# Varying a helical minibinder against a Poecilia C-type lectin domain

The target was a C-type lectin domain-containing protein from the fish genus Poecilia, possibly just one domain of it. Its site combined charged and aromatic side chains on a strand, a helix and neighboring loops.

Target sequence: MEALLFITAAAGKINLCLRLSGVVSSPSSHEYRFVYEPMTWADAQSYCRRMNSDLATIATMEDVETLNKMAVMNNMVYTSYRTKVWTGLYRDGWKWSAGSRFSFSYWKSTEPNNNNGNEKCVLATFDALGKWEDWRCDVEKAFICSKFKPDKCNGWYK

Starting binder, 94 residues: SEKVQRSFLKAQNKHYEEFVEIVADLPEELQEFAFDVWYEQEFKFLQRLAEINKIKDEKEREKEIKKLKKEMEKVFKELKKEYKKVVKEYKKQQ

Backbone model:
């Protein structure tokens, strides 16, 4: 009885895994959520962490492409620059809030410029194809939360 | 109409926070399915909000945002209710 129930549950998990793999249109290694309620960088970080995530790590061009598809710029309209959202990148030798290694970068031309010497946080700018610029951390912006996608299919087929 | 749009977005975030708590006891792969369902609905409402934000007349735009907010509240309340049942049923079978 119990062995049969575990086999049935495992078969159900395999079907769910195949469905999720077929539904996911992006090969992105991260699961992203845009939050259009504006917050400072620190408040946005705290929000994402309360939701068992962190401010977004952007590690590949596939991640950039996913974010460009998801972005809804008309909902950013009540910020002073309506196409810009907080990422998890900050100036401490360029670190990700989530602790991932910094290597991939996607700066706008002329960025980072450290304008006024106090731009320690990093925005993604969606009218510039998701390219990055540094900004003052204490302004309220829409933001992106992310978490690393679990390996939900690998262990089942081995 | 910044206030009305912000009110919509705050409500959406509050519903999301409650949903995260509701599904927290599910195993990870069932949580991912629940989040996929939620994100699809959330994105549809955000797209509809973006279309409303194109309306030039401020009074009409605010009216449409308020109508959309009421619809969103109903949909997310029903989704949370359904996932409360799913979590309850899962716990019975443990």
């Amino acid at each position: 009885m119990e062995a049969l129930l575990f086999i049935t549950a495992a078969a159900g998990k395999i079907n769910l895994c195949l469905r999720l793999s077929g539904v996911v249109s992006s090969p992105s290694s991260h699961e992203y959520r845009f939050v259009y309620e504006p917050m400072t960088w620190a408040d946005a970080q705290s929000y994402c962490r309360r939701m068992n995530s962190d401010l977004a790590t952007i590690a590949t061009m596939e991640d950039v492409e996913t974010l460009n598809k998801m972005a809804v710029m008309n909902n950013m309209v009540y910020t002073s620059y309506r196409t810009k959202v907080w990422t998890g990148l900050y100036r401490d030798g360029w670190k990700w809030s989530a602790g991932s290694r910094f290597s991939f970068s996607y700066w706008k031309s002329t960025e980072p410029n450290n304008n006024n010497g106090n731009e320690k946080c990093v925005l993604a700018t969606f009218d510039a194809l998701g390219k990055w610029e540094d900004w003052r951390c204490d302004v309220e912006k829409a933001f992106i939360c992310s978490k690393f996608k679990p390996d939900k299919c690998n262990g089942w087929y081995k | 109409s910044e206030k009305v749009q912000r009110s919509f977005l705050k409500a959406q975030n509050k519903h999301y926070e409650e949903f995260v708590e509701i599904v927290a006891d599910l195993p990870e792969e069932l949580q991912e399915f629940a989040f996929d369902v939620w994100y699809e609905q959330e994105f549809k409402f955000l797209q509809r909000l973006a279309e409303i934000n194109k309306i030039k007349d401020e009074k009409e735009r605010e009216k449409e945002i308020k109508k959309l907010k009421k619809e969103m509240e109903k949909v997310f309340k029903e989704l949370k209710k359904e996932y409360k049942k799913v979590v309850k049923e899962y716990k019975k079978q443990q």

The binder's first helix lay along target Y36, E37, Y47 and M51, and its second reached target R33, N74 and N75. Every structure and outcome here came from computer prediction, with nothing measured at the bench. Each variant was built on the best design so far, the incumbent, and compared with it.

## 1. L9->G, K10->R, E42->L

We began with binder L9, packed on target Y36 and Y78, K10, against target E37, and E42, salt-bridged to target R33. Predicted affinity decreased sharply, and the binder could not be placed reliably. Glycine removes packing and loosens helices, while leucine cannot pair with arginine, so either might have contributed.

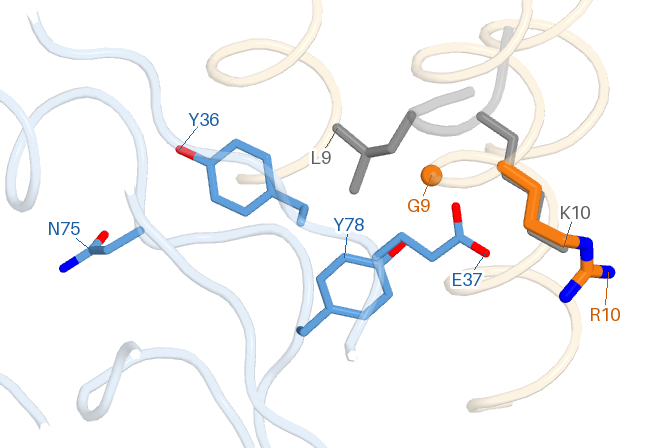
L9->G and K10->R near target Y36, E37 and Y78, with old side chains gray, new ones orange and target residues blue. Here and below, any dashes link polar atoms that lie close in one sampled model; the text goes by what most predictions agree on, which may be fewer bonds.

## 2. R6->L, Y16->H, L46->I

Binder R6 touched target P38 and paired with E140. Binder Y16 rested on target R33 and M51, and L46 on target Y36, with a backbone hydrogen bond to N75. The variant scored far below the incumbent. With no dependable pose, the cause remained open.

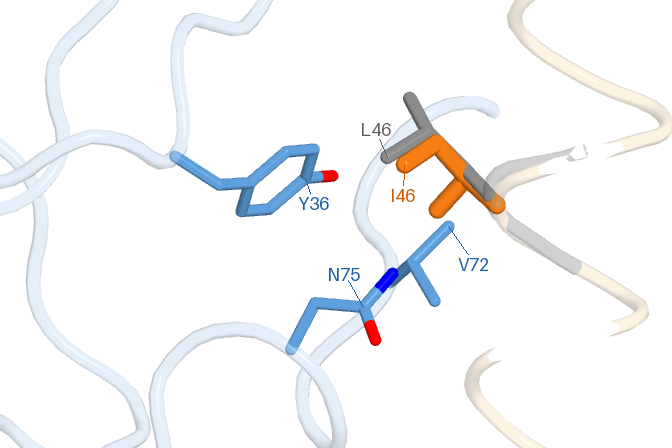
L46->I laid onto the earlier pose, beside target Y36, V72 and N75.

## 3. E28->D, L30->P, F43->Y

At the binder's margins, E28 grazed target P150, L30 had no stable contact, and F43 brushed target M70 and V72. Predicted affinity held level. The tyrosine also merely brushed the target, and binder contacts with target P150 and E31 faded, suggesting these mattered little.

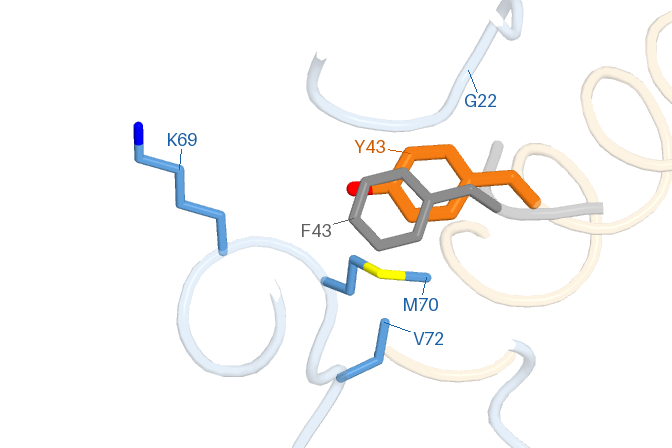
F43->Y near target K69, M70 and V72.

## 4. E17->D, E28->W, F35->D

Binder E17 lay on target Y47 and M51, while E28 skimmed target P150 and F35 skimmed target E31 and K147. The modelled interface deteriorated severely, leaving no trustworthy pose. Aspartate is short and a poor helix former, and introducing it twice may have been costly.

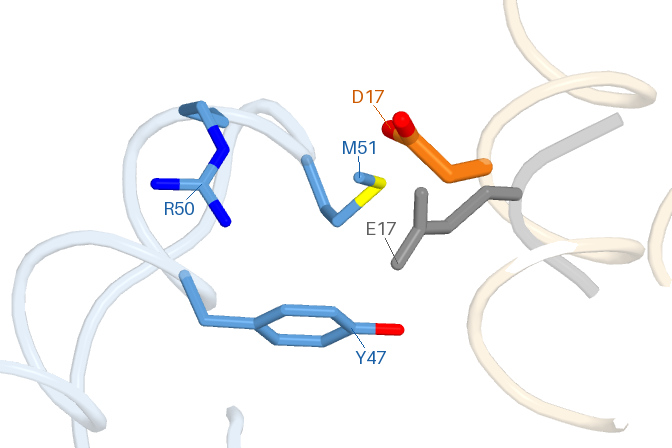
E17->D beside target Y47, R50 and M51.

## 5. F43->N

This change replaced the binder ring that grazed target M70 and V72. Predicted affinity increased, and the variant became the incumbent. N43 itself held no lasting contact, but the binder shifted, bringing its V20 onto target M51. Since tyrosine had been in a neutral variant, shedding the ring perhaps allowed a better seating.

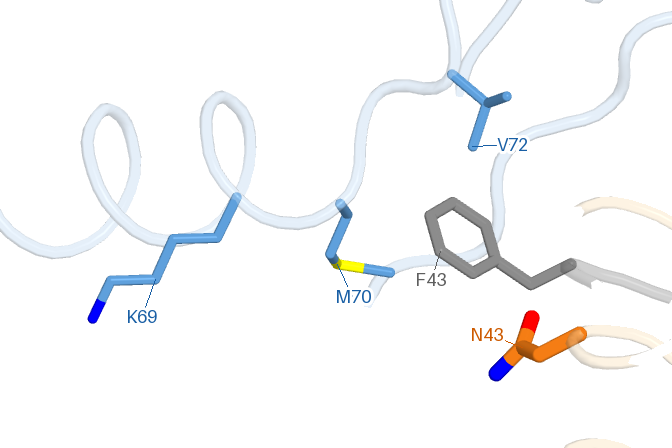
F43->N near target K69, M70 and V72.

## 6. Y39->E, Q47->A, L49->F

On the binder's second helix, Y39 packed on target R33, Q47 grazed target V72, and L49 lay on target N75. The combination was computed to be favorable and was carried forward. In a shifted pose, E39 formed a salt bridge with target R33, A47 stood clear, and F49 covered target N75 and V77. Charge pairing and broader packing were both plausible reasons.

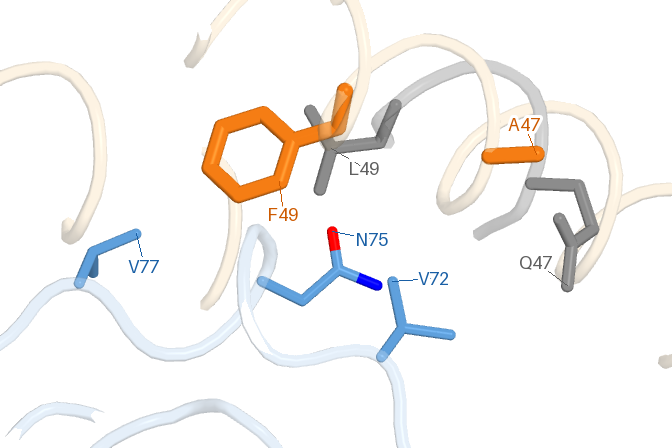
L49->F and Q47->A near target V72, N75 and V77.

## 7. K10->R

Binder K10 lay against target E37. With arginine there, the design scored about level with the incumbent, which stayed. R10 added a salt bridge to that glutamate, but exposed ion pairs compete with water and may yield little.

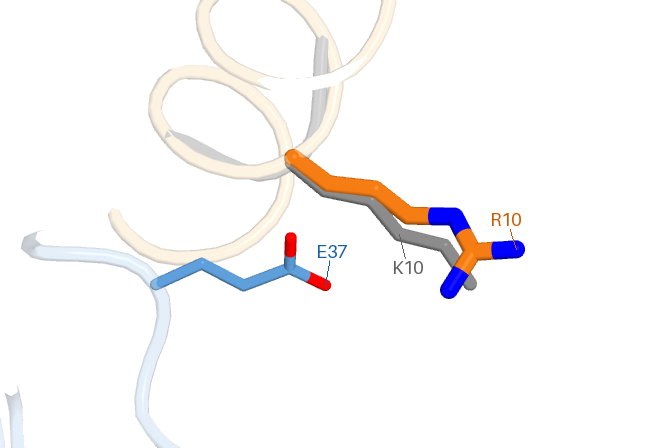
K10->R beside target E37.

## 8. E42->Q, F49->L, N53->Y

Binder E42 paired with target R33, F49 covered target N75 and V77, and N53 hydrogen-bonded to the backbone of target N74. Predicted affinity fell steeply. The binder moved: Q42 kept a hydrogen bond to target R33, L49 lost contact, and Y53 found target Y81. Binder A50 and K54 also released the target's N74–N75 stretch, which probably added to the loss.

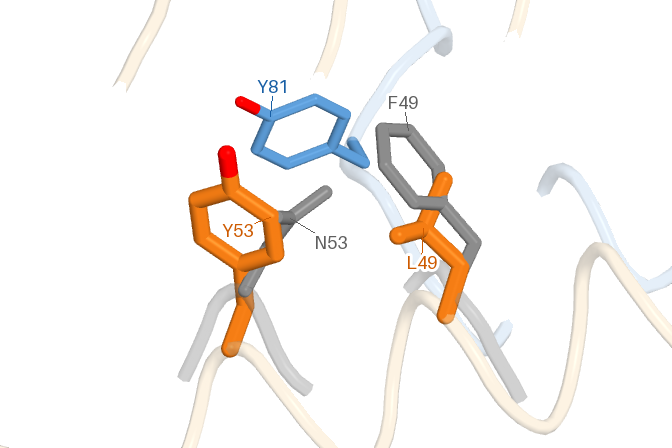
N53->Y and F49->L near target Y81, with the old binder laid onto the new pose.

## 9. N13->Y, E42->K, A50->N

Binder N13 hydrogen-bonded to target E37 and Y47, E42 paired with target R33, and A50 nestled against target N74 and N75. This set was computed to be highly unfavorable, with no credible pose. Larger residues may have crowded the snug positions, and lysine would be expected to repel target R33.

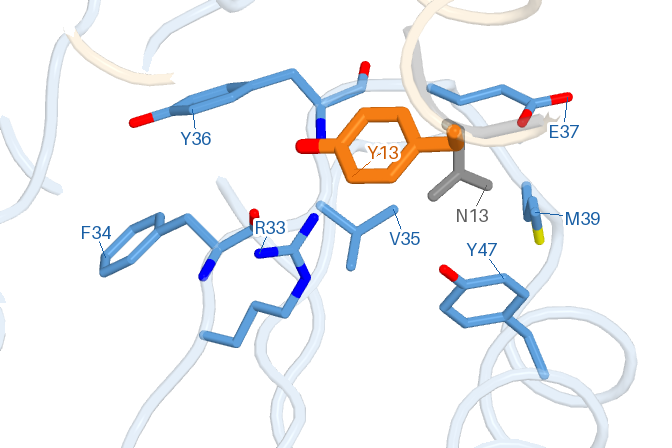
N13->Y laid onto the earlier pose, among target R33, Y36, E37 and Y47.

## 10. R6->I

Binder R6 packed on target P38 and paired with E140. Removing its charge left predicted affinity essentially unchanged, and the incumbent stood. I6 only grazed target V77, so the salt bridge appeared dispensable.

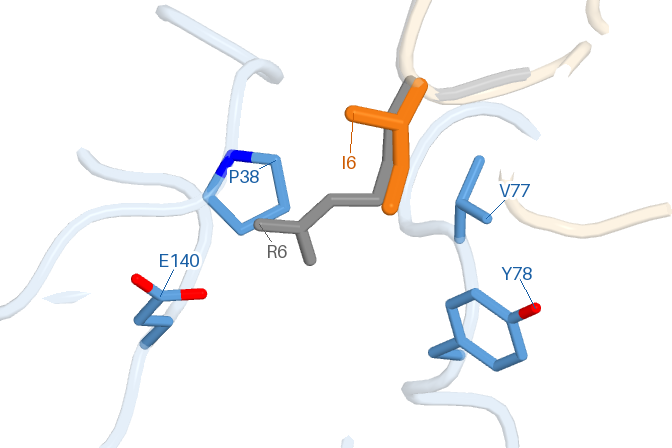
R6->I near target P38, V77 and E140.

## 11. Y16->F

Here the binder ring on target R33 and M51 lost its hydroxyl. The modelled interface was neither better nor worse, and the change was dropped. F16 kept the same packing, implying that the hydroxyl contributed little.

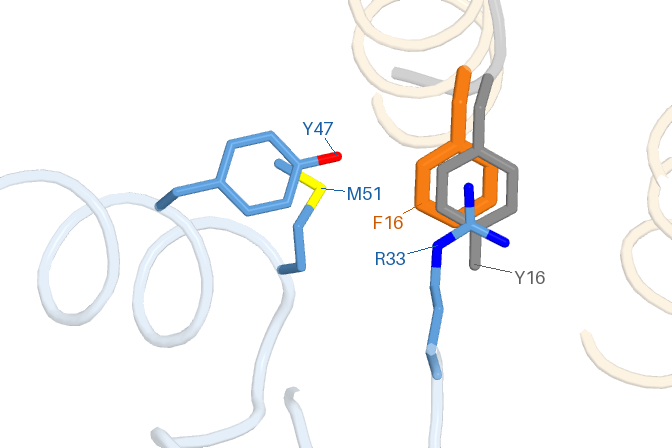
Y16->F against target R33 and M51.

## 12. K10->R, H15->S, Y16->K

Binder K10 touched target E37, H15 had no regular partner, and Y16 lay on target R33 and M51. The variant scored above the incumbent and replaced it. R10 paired with target E37, S15 remained free, and K16 packed on target M51 despite approaching the positive R33. Binder E17 and D36 gained salt bridges to target R50 and K149, respectively. K10->R alone had been neutral, so the other changes probably mattered, although the contacts did not explain how.

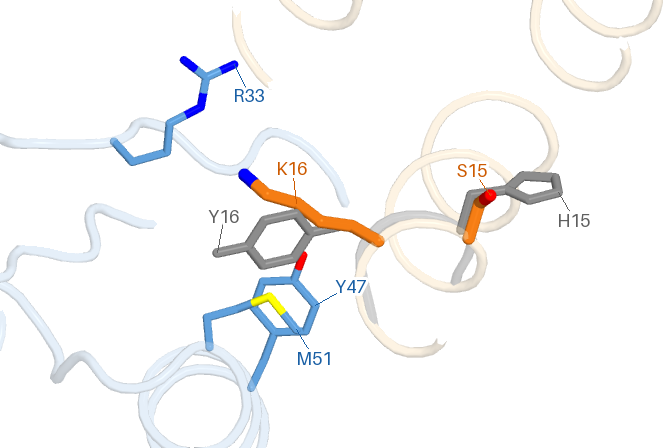
Y16->K and H15->S near target R33, Y47 and M51, with the old binder laid onto the new pose.

## 13. E2->D, K16->E, L30->I

Binder E2 skimmed target V77, Y78 and T79, K16 sat on target M51 near R33, and L30 had no persistent contact. Predicted affinity decreased. Yet E16 formed a salt bridge with target R33, I30 reached target A11 and I14, and D2 behaved as before. Losses elsewhere may have outweighed the gains: binder L9 left target V77, and binder N13 and N43 lost hydrogen bonds to target Y47 and R33, respectively.

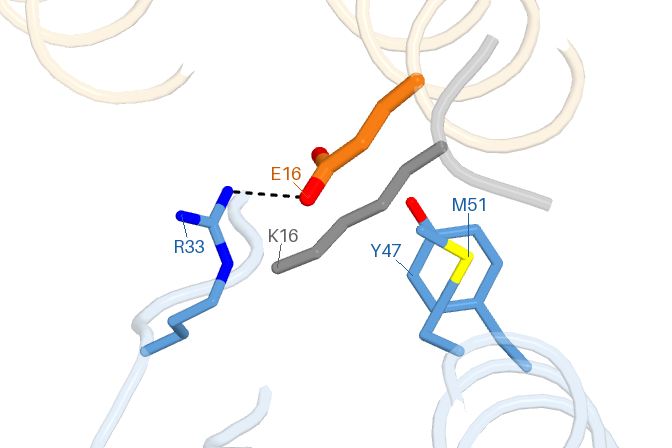
K16->E near target R33, Y47 and M51.

## 14. E17->D, E42->Q, F49->L

Binder E17 packed on target Y47 and M51 and paired with R50, E42 paired with target R33, and F49 spanned target N75 and V77. The modelled interface deteriorated greatly. In an altered pose, D17 kept its salt bridge without the packing, Q42 disengaged, and L49 touched only target N75. Variant 8 shared the last two changes, casting suspicion on that pair without separating them.

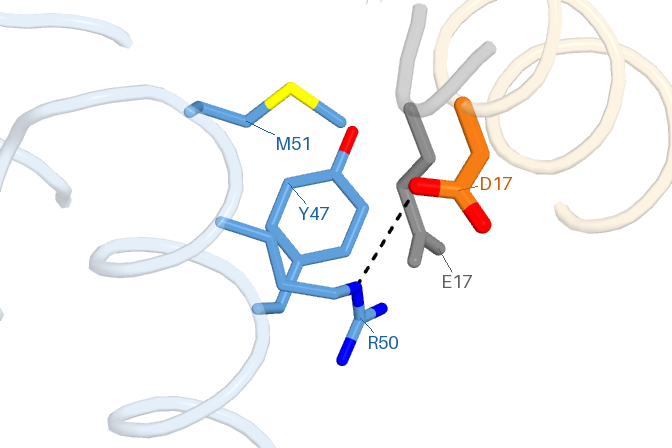
E17->D beside target Y47, R50 and M51.

## 15. L9->R, L46->I, F49->H

These hydrophobic binder residues shared a patch: L9 on target Y36, E37 and V77, L46 on Y36, and F49 on N75 and V77. The result scored well below the incumbent, by a wide margin, and its placement was uncertain. Putting charge and polarity into this patch likely disrupted its packing.

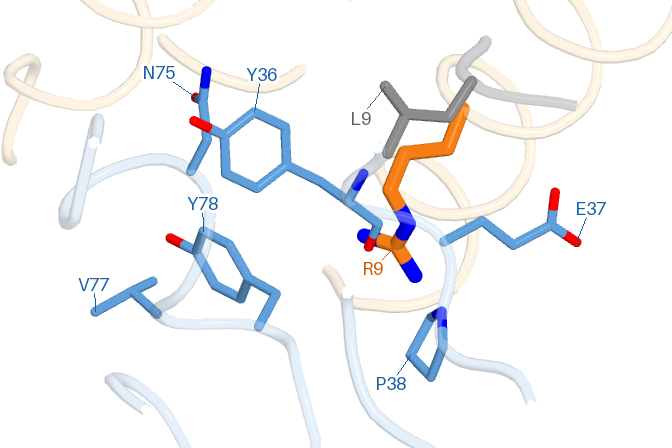
L9->R among target Y36, E37, V77 and Y78.

## 16. D36->E

Binder D36 formed a salt bridge with target K149. Lengthening it made no appreciable difference to predicted affinity, so the incumbent remained. E36 had no consistent partner, suggesting another expendable ion pair.

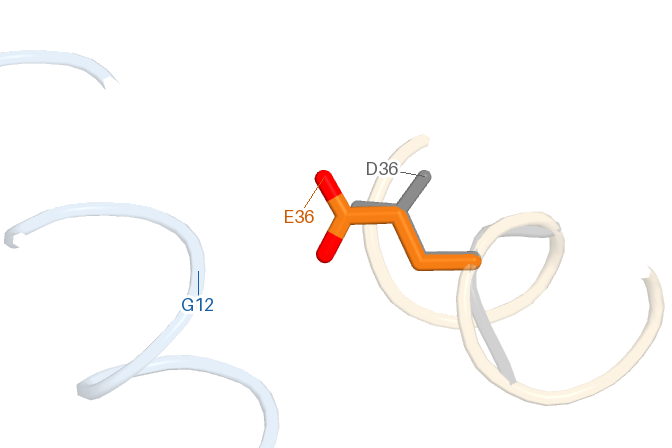
D36->E near target G12, with the old binder laid onto the new pose.

## What the predictions favored

The best design was variant 12, carrying K10->R, H15->S, Y16->K, Y39->E, F43->N, Q47->A and L49->F. It scored far above the start, with a confidently predicted interface.

Final binder: SEKVQRSFLRAQNKSKEEFVEIVADLPEELQEFAFDVWEEQENKFLARFAEINKIKDEKEREKEIKKLKKEMEKVFKELKKEYKKVVKEYKKQQ

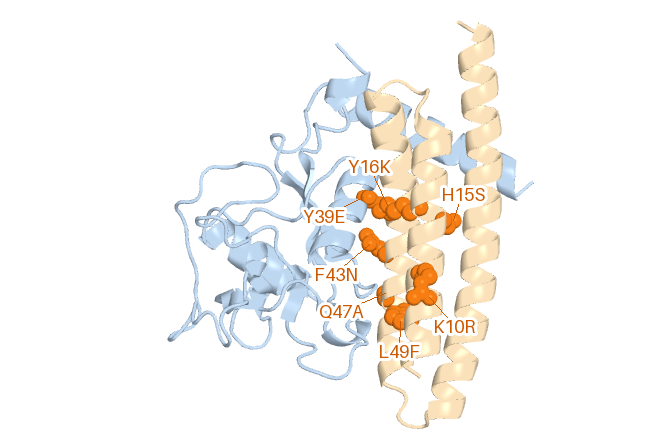
The final complex, target pale blue and binder pale orange, with side chains that differ from the start as orange spheres.

The predictions favored hydrophobic side chains at binder positions 9, 46 and 49, covering target Y36, N75 and V77. They favored compact, polar N13 between target E37 and Y47, the reach of E17 across target Y47, R50 and M51, and a negative E42 facing target R33. Small A50 and hydrogen-bonding N53 suited target N74 and N75. These preferences were inferred from grouped changes, and only asparagine over phenylalanine at binder position 43 was an isolated gain.

Binder position 16 accommodated a ring or a lysine against target M51, while salt bridges from binder positions 6, 10 and 36 seemed optional. The predictions argued against glycine or charge in the hydrophobic patch, bulk at binder positions 13 and 50, shortening binder E17, and removing the charge of binder E42. They also cautioned against counting on a new salt bridge when packing and hydrogen bonds were lost elsewhere.